Minibinder design against a PAS domain protein from Jannaschia

The target is a PAS domain S-box-containing protein from Jannaschia, possibly represented here by just one domain. The site is made mostly of helices and loops, with hydrophobic and charged side chains close together.

Target sequence: MTHAQIGDGGSAGFTPRLPGTAIDAVARSTARIGLVDRDGLIATFSKRLSRDLGFDSPDDLRGLSFASLWHPADRAAVEHAFTKALRGCTQGADVDMSYVHGVERPAHVTFAPGTVGGAVLMTFDWTGPDAA

Starting binder, 77 residues: MLDAEFDRLIRAGARSAGEDARRAVRLVLRYGARLRREGAELSDPRVRALRQLRAVPRASRAFRRAVESVLEDFERQ

Backbone model:
């Protein structure tokens, strides 16, 4: 028998809602993507997306509600898109990531049903002058 | 109950300008995420300490909004 808990010694950081392989695939992706569970909690942001947002690790935001990334004025749109994705429909929203960046950084964020039931995949497309 | 990372948050928030303000926002978000991963409830002293960040003098608007954003998830109980 392995130790029952995987992920670390405390087990508090392990969340069995999503398979570890799905989380790892997103975390290692070179695309600007994030995985969110059915409760709206961030499972991981890819290394590329994490760095774009100024974080060091795909795990830095794990456990935070995805809506916390945006100014309250933008939350209705992203929460609507998230809800549509939970129901199987891909939906996008045009938002500004200035809440995290501190300066204007417009993006189109797409919420799509994940390949794992109850998961939602976020895809970020930077749309402003610094889209590169 | 508070740790060195939280003390850094308080200091960064109090002096927020430019890149320091952006760093402080990221620290708030990362700390909030950590507390959520650890299962902290609204009554946890560390969540209560986060609430005290609402009162940090001269904190940037972005810092204050980040604090509110993180706290909303704890306060939805």
């Amino acid at each position: 028998m392995t130790h029952a808990q995987i992920g670390d010694g405390g087990s508090a950081g392990f969340t069995p809602r999503l398979p570890g392989t799905a989380i790892d695939a997103v975390a290692r992706s070179t695309a600007r993507i994030g995985l969110v569970d059915r409760d709206g909690l961030i499972a991981t942001f890819s290394k590329r997306l994490s760095r774009d947002l100024g974080f060091d690790s795909p795990d830095d935001l794990r456990g935070l509600s995805f809506a916390s990334l945006w100014h309250p004025a933008d939350r209705a749109a992203v929460e609507h898109a998230f809800t549509k994705a939970l129901r199987g429909c891909t939906q996008g929203a045009d938002v500004d990531m200035s809440y995290v960046h501190g300066v204007e950084r417009p993006a189109h964020v797409t919420f799509a049903p994940g390949t794992v039931g109850g998961a939602v995949l976020m895809t970020f497309d930077w749309t402003g002058p610094d889209a590169a | 109950m508070l740790d060195a990372e939280f003390d850094r948050l308080i200091r960064a928030g109090a002096r927020s300008a430019g890149e320091d303000a952006r760093r402080a926002v990221r620290l708030v978000l990362r700390y909030g995420a950590r507390l959520r991963r650890e299962g902290a409830e609204l009554s946890d002293p560390r969540v209560r300490a986060l609430r005290q960040l609402r009162a940090v003098p001269r904190a940037s608007r972005a810092f204050r909004r980040a604090v509110e954003s993180v706290l909303e998830d704890f306060e939805r109980q």

Nothing here is assayed: every structure and every effect on binding is a model's prediction. The binder meets the site with helices 2 and 4. Each variant is built on the best design so far, and mutations always name binder residues.

We begin with R37W, in helix 2. Versus the starting design, it is predicted to bind far worse. The binder's R37 hydrogen-bonds to the backbone of target D59 and R62, and lies against the R62 side chain despite their like charges. Tryptophan probably cannot reproduce those bonds, and no reliable pose emerges.

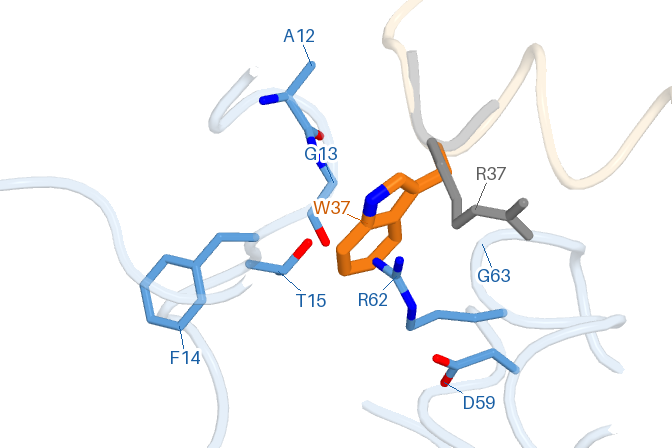
R37W overlaid on the earlier pose, with the old side chain gray, the new one orange, and target residues, including D59 and R62, blue. Dashes in these pictures mark polar contacts in a single prediction; a bond that most other predictions lack is treated as absent in the text.

The next variant pairs R26M in helix 2 with D73N in helix 4. As a result, predicted affinity decreases sharply. Binder R26 rests on target G54 and F55 and hydrogen-bonds to the G54 backbone, which a methionine side chain cannot do. Binder D73 bonds to target S65 and S68. With the variant's placement uncertain, we cannot divide the blame.

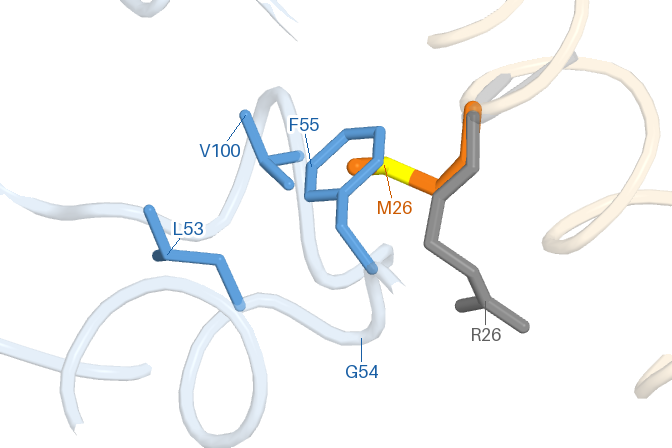
R26M overlaid on the earlier pose, near target L53, G54, F55 and V100.

Bottom line on R37H: much poorer predicted binding, with no trustworthy pose. Histidine can donate hydrogen bonds, but it is shorter than arginine and probably cannot reach the backbone of target D59 and R62 in the same way.

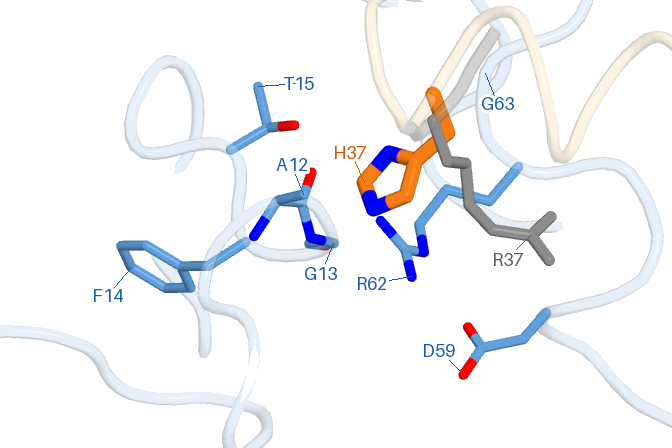
R37H overlaid on the earlier pose, near target D59, R62 and G63.

In simulations of the complex, the variant with L29I and R30W binds far less favorably than the starting design. In helix 2, L29 sits on target F55 and V100, and R30 forms a salt bridge with target D60. Tryptophan cannot keep that charge pair, and isoleucine branches nearer the backbone than leucine. Either could explain why the model cannot settle on a pose.

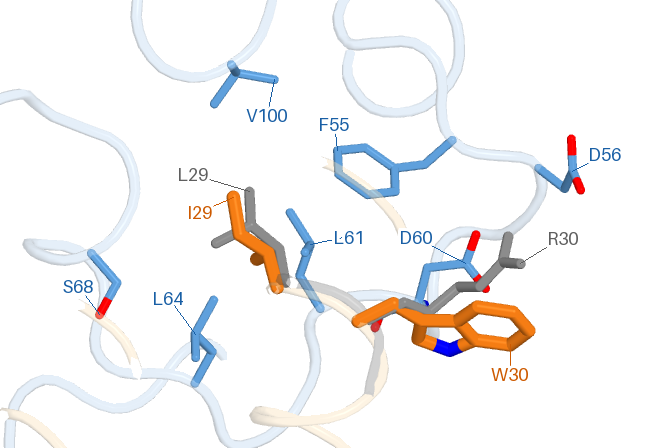
L29I and R30W overlaid on the earlier pose, near target F55, D60 and V100.

Carrying R36E, the binder is expected to attach less firmly. Its R36, in helix 2, only grazes target L41 and G63, and the variant has no dependable pose, so contacts explain little. Negative charge may be unwelcome near a stretch of the target that includes D59 and D60.

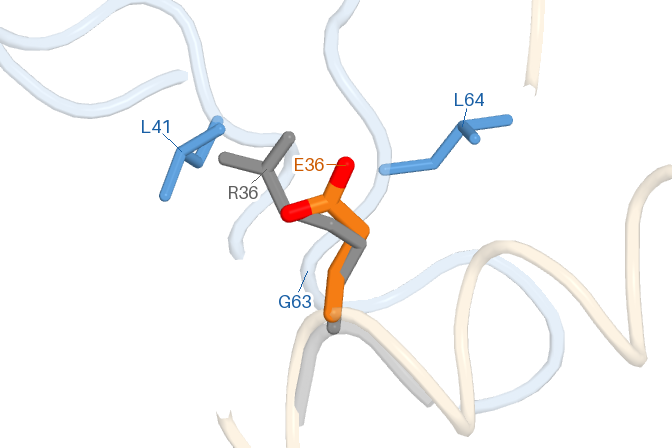
R36E near target L41, G63 and L64.

The binder bearing A33R is predicted to stick much worse than the starting design. Its A33, in helix 2, fits against target L61. A long, charged side chain probably finds no room there, and the model cannot place the variant with confidence.

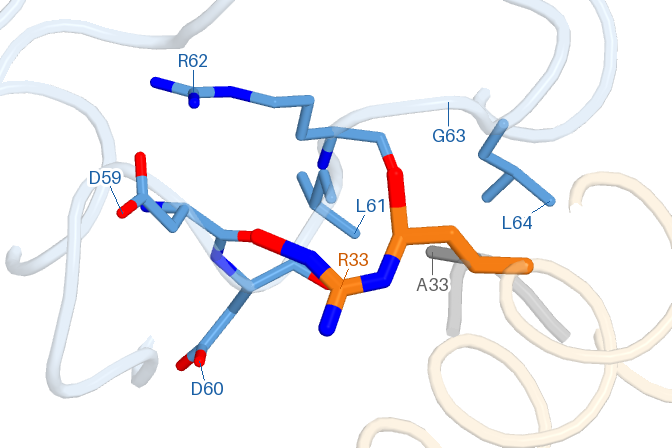
A33R near target D60, L61, R62 and L64.

Versus the starting design, R22M is predicted to bind better. In helix 2, R22 lies against target H101 without hydrogen bonding to it. Methionine keeps that contact and adds target G102, which suggests that a flexible, uncharged chain suits this spot. R22M is carried forward.

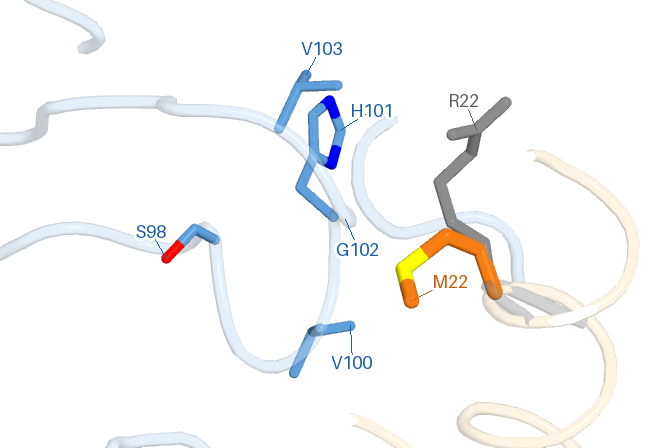
R22M near target H101, G102 and V103.

As a result of L29W, predicted affinity increases greatly. In the best design so far, binder L29 touches target F55 and L64. Tryptophan keeps both, extends to target S68, L69, Y99 and V100, and hydrogen-bonds to the Y99 backbone. It seems to fill a largely hydrophobic hollow that leucine leaves partly empty.

Nearby, binder M22, A33 and A62 pick up target V103, L64 and G102, respectively. The gain comes even though binder R30 loses a salt bridge to target D56, and binder R65 loses hydrogen bonds to target H71 and Y99. L29W is kept.

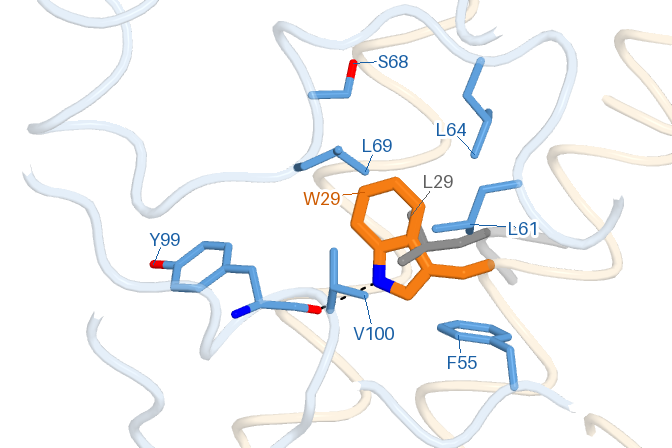
L29W among target F55, L64, S68, L69, Y99 and V100.

Bottom line on A33M: far poorer predicted binding. Binder A33 now nestles against target L61 and L64. Methionine suits leucines chemically, yet like arginine it yields no credible pose, so size is the likely problem.

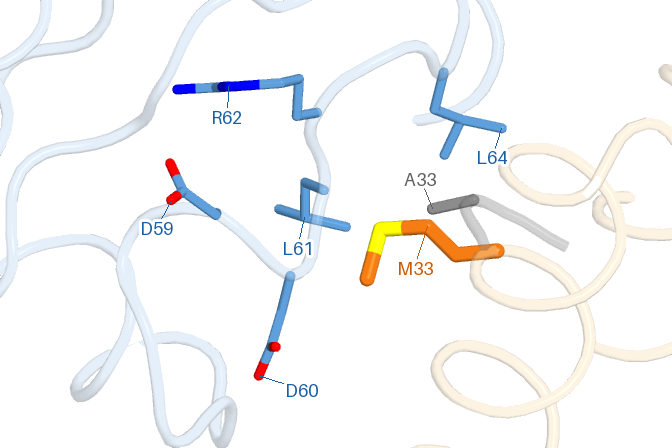
A33M near target L61 and L64.

In simulations, the variant with D73L and R76Y binds much less favorably than the best design so far. Binder D73 hydrogen-bonds to target S68 and the S65 backbone, and R76, in the loop after helix 4, also bonds to S68. Leucine cannot make such bonds, but the pose is unresolved and tyrosine may contribute to the loss.

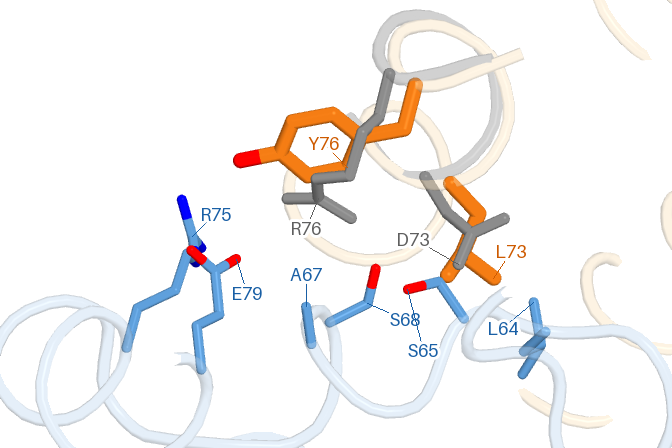
D73L and R76Y overlaid on the earlier pose, near target S65, S68 and R75.

Carrying R65Y and A66S, both in helix 4, the binder is expected to attach less firmly. Tyrosine keeps the arginine's contact with target Y99 and adds target P72 and a hydrogen bond to the A67 backbone, while serine gives up the alanine's faint contact with Y99. Binder W29 also loses its bond to the Y99 backbone, so the new contacts may come at the expense of better ones.

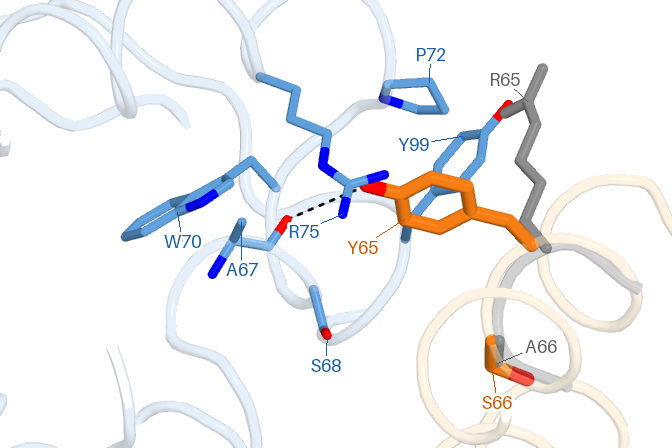
R65Y and A66S near target A67, P72 and Y99, with the old binder overlaid on the new pose.

The binder bearing M22F and R37Y is predicted to stick far worse than the best design so far, and its pose is uncertain. Binder M22 lies along target H101, G102 and V103, where a rigid ring might fit poorly. However, the other rings tried at position 37 suggest that losing its arginine could be explanation enough.

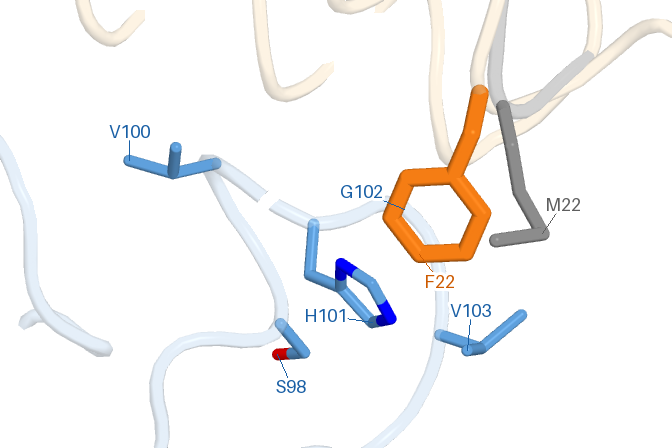
M22F overlaid on the earlier pose, near target H101, G102 and V103.

Versus the best design so far, V56I with D73N is predicted to bind better. Binder position 56, in a loop, has no lasting target contact either way. N73 keeps the hydrogen bonds to target S65 and S68 and the contact with L64, though it no longer packs against S68. Elsewhere, binder W29 gains target L61, R65 bonds to target Y99, and R76 loses its bond to S68.

Neither mutation can take sole credit, and both are kept. Asparagine's acceptability here points to R26M as the likelier cause of the earlier pair's loss.

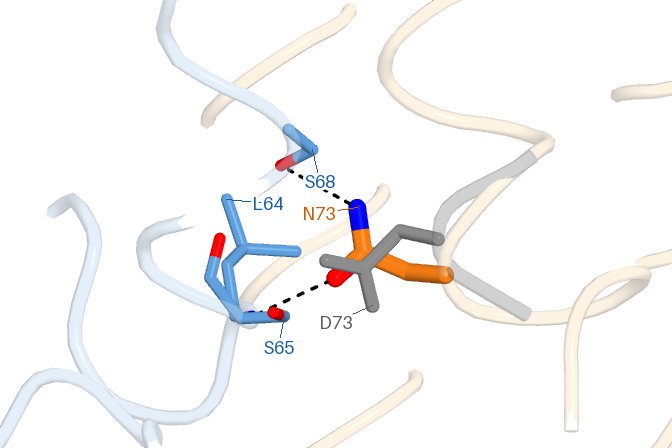
D73N near target L64, S65 and S68.

As a result of R37E, predicted affinity drops steeply, and no convincing pose remains. Target R62 might seem to invite a negative partner. But glutamate cannot donate arginine's hydrogen bonds to the backbone of target D59 and R62, and it may be repelled by target D59 and D60.

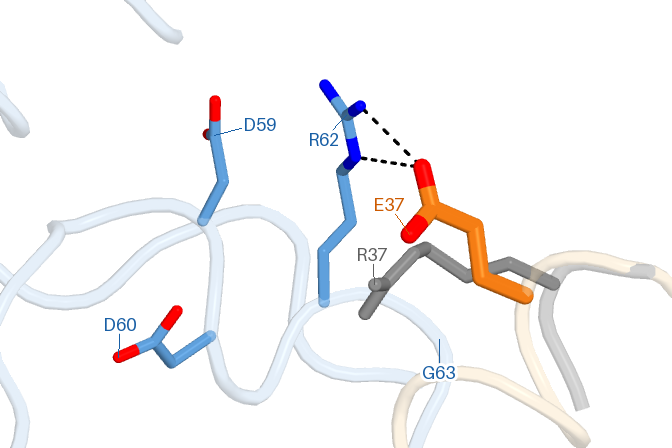
R37E near target D59, D60 and R62.

Bottom line on D7E with R34K: improved predicted binding. These positions, in helices 1 and 2, make no persistent contact with the target before or after, and both keep their charge. The contacts do not explain the gain. Both mutations are carried forward.

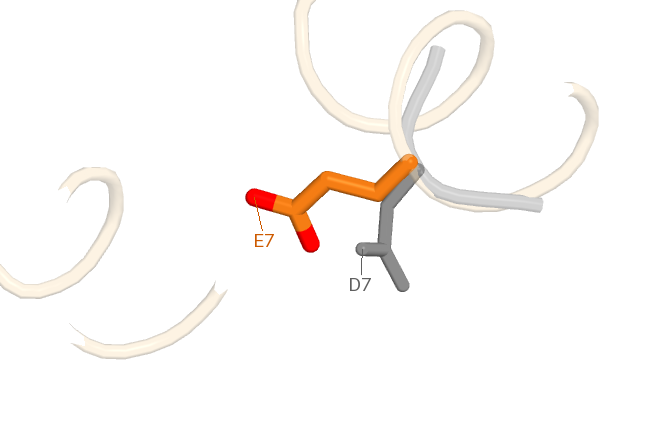
D7E, with no target residue close enough to be drawn.

In simulations, the A62D variant binds far less favorably than the best design so far. Binder A62, in helix 4, sits against target G102. Aspartate leaves that contact and instead forms a salt bridge with target R75 and a hydrogen bond with Y99. These look attractive, but may reflect a shift away from a better overall fit.

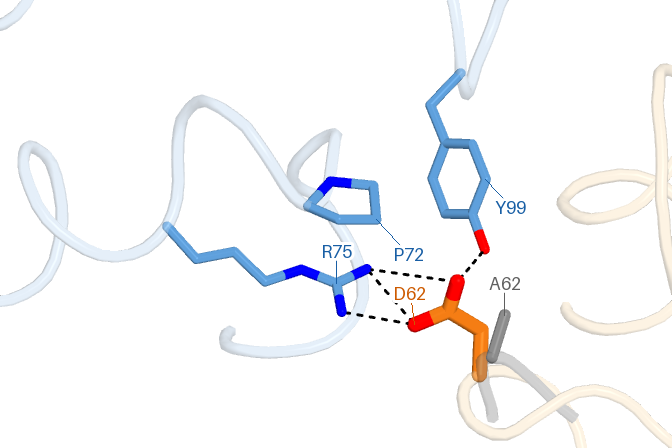
A62D near target P72, R75 and Y99, with the old binder overlaid on the new pose.

Carrying R65Y, this time without A66S, the binder is expected to attach less firmly. Tyrosine trades the arginine's hydrogen bond with target Y99 for one with the W70 backbone, and touches target P72 and Y99. Meanwhile, binder M22 loses target H101 and V103, and W29 loses target L61. As before, the ring appears to disturb contacts made by helix 2.

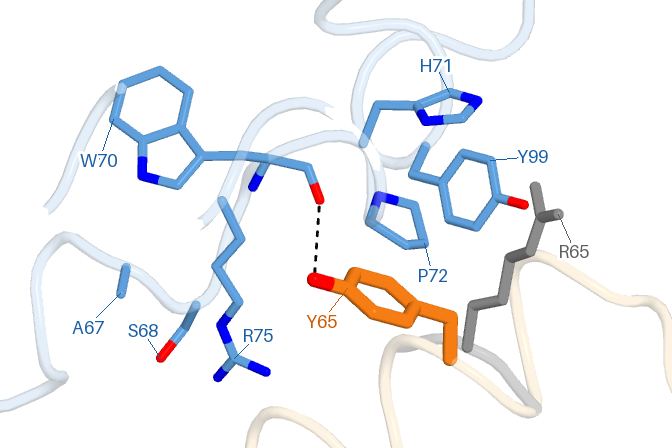
R65Y near target W70, P72 and Y99, with the old binder overlaid on the new pose.

The binder bearing A62F is predicted to stick much worse than the best design so far. Phenylalanine keeps the alanine's contact with target G102 and adds V100, but binder R65 loses its hydrogen bond to target Y99. Since acidic and aromatic replacements both do badly, this position probably needs to stay small.

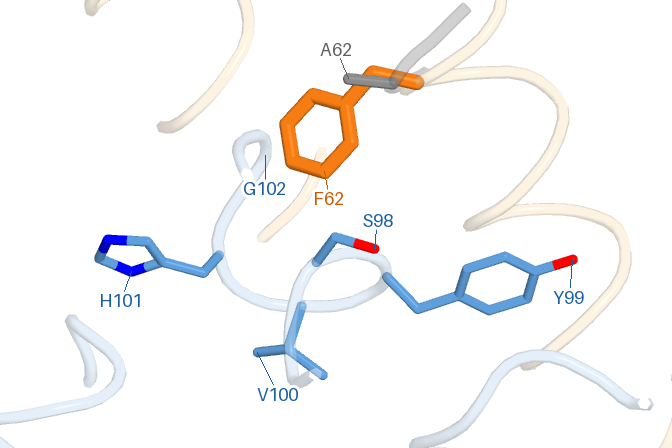
A62F near target Y99, V100 and G102.

Versus the best design so far, I56D with N73D is predicted to bind far worse. Binder D73 keeps the hydrogen bonds to target S65 and S68, and R76 regains its bond to S68, but M22 loses target H101 and R65 loses its bond to Y99. Position 56 still has no regular target contact. Because D73 served in earlier leading designs, the new charge at 56 is the likelier suspect, perhaps by unsettling the binder's fold, though it is not tested alone.

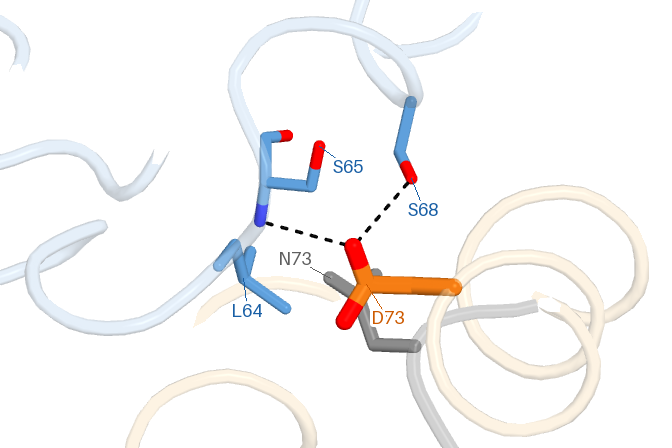
N73D near target L64, S65 and S68.

The best design overall carries D7E, R22M, L29W, R34K, V56I and D73N. It has a confidently modelled interface and is predicted to bind far better than the starting design.

Final sequence: MLDAEFERLIRAGARSAGEDAMRAVRLVWRYGAKLRREGAELSDPRVRALRQLRAIPRASRAFRRAVESVLENFERQ

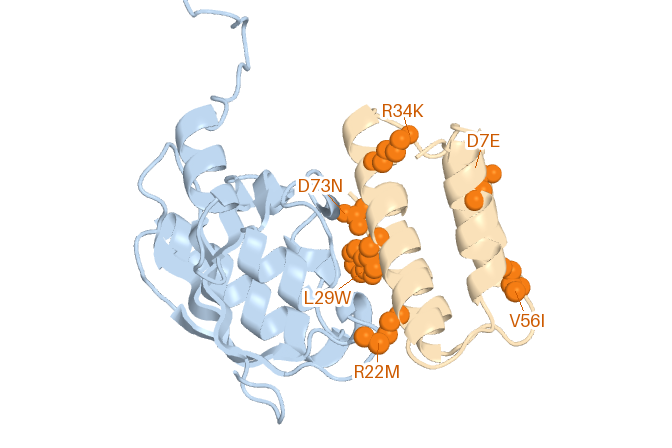
The final complex, with the target pale blue, the binder pale orange, and side chains that differ from the start as orange spheres.

For this target, the predictions favor tryptophan at binder position 29, packed among target F55, L61, L64, L69, Y99 and V100 and bonded to the Y99 backbone. They favor methionine over arginine at 22, along target H101 to V103, and small alanines at 33 and 62, against the target's leucines and G102, respectively.

Around that core they favor hydrogen bonding side chains: arginine at binder position 37 for the backbone of target D59 and R62, arginine at 65 for target Y99, and asparagine or aspartate at 73 for target S65 and S68. Binder R26, at target G54, and R30, paired with target D60, also seem worth keeping, though they are only changed alongside other mutations.

The predictions argue against enlarging binder position 33 or 62, replacing R37, putting tyrosine at 65, and adding negative charge at 36 or, less certainly, 56. A new contact appears to help only when the rest of the interface can accommodate it.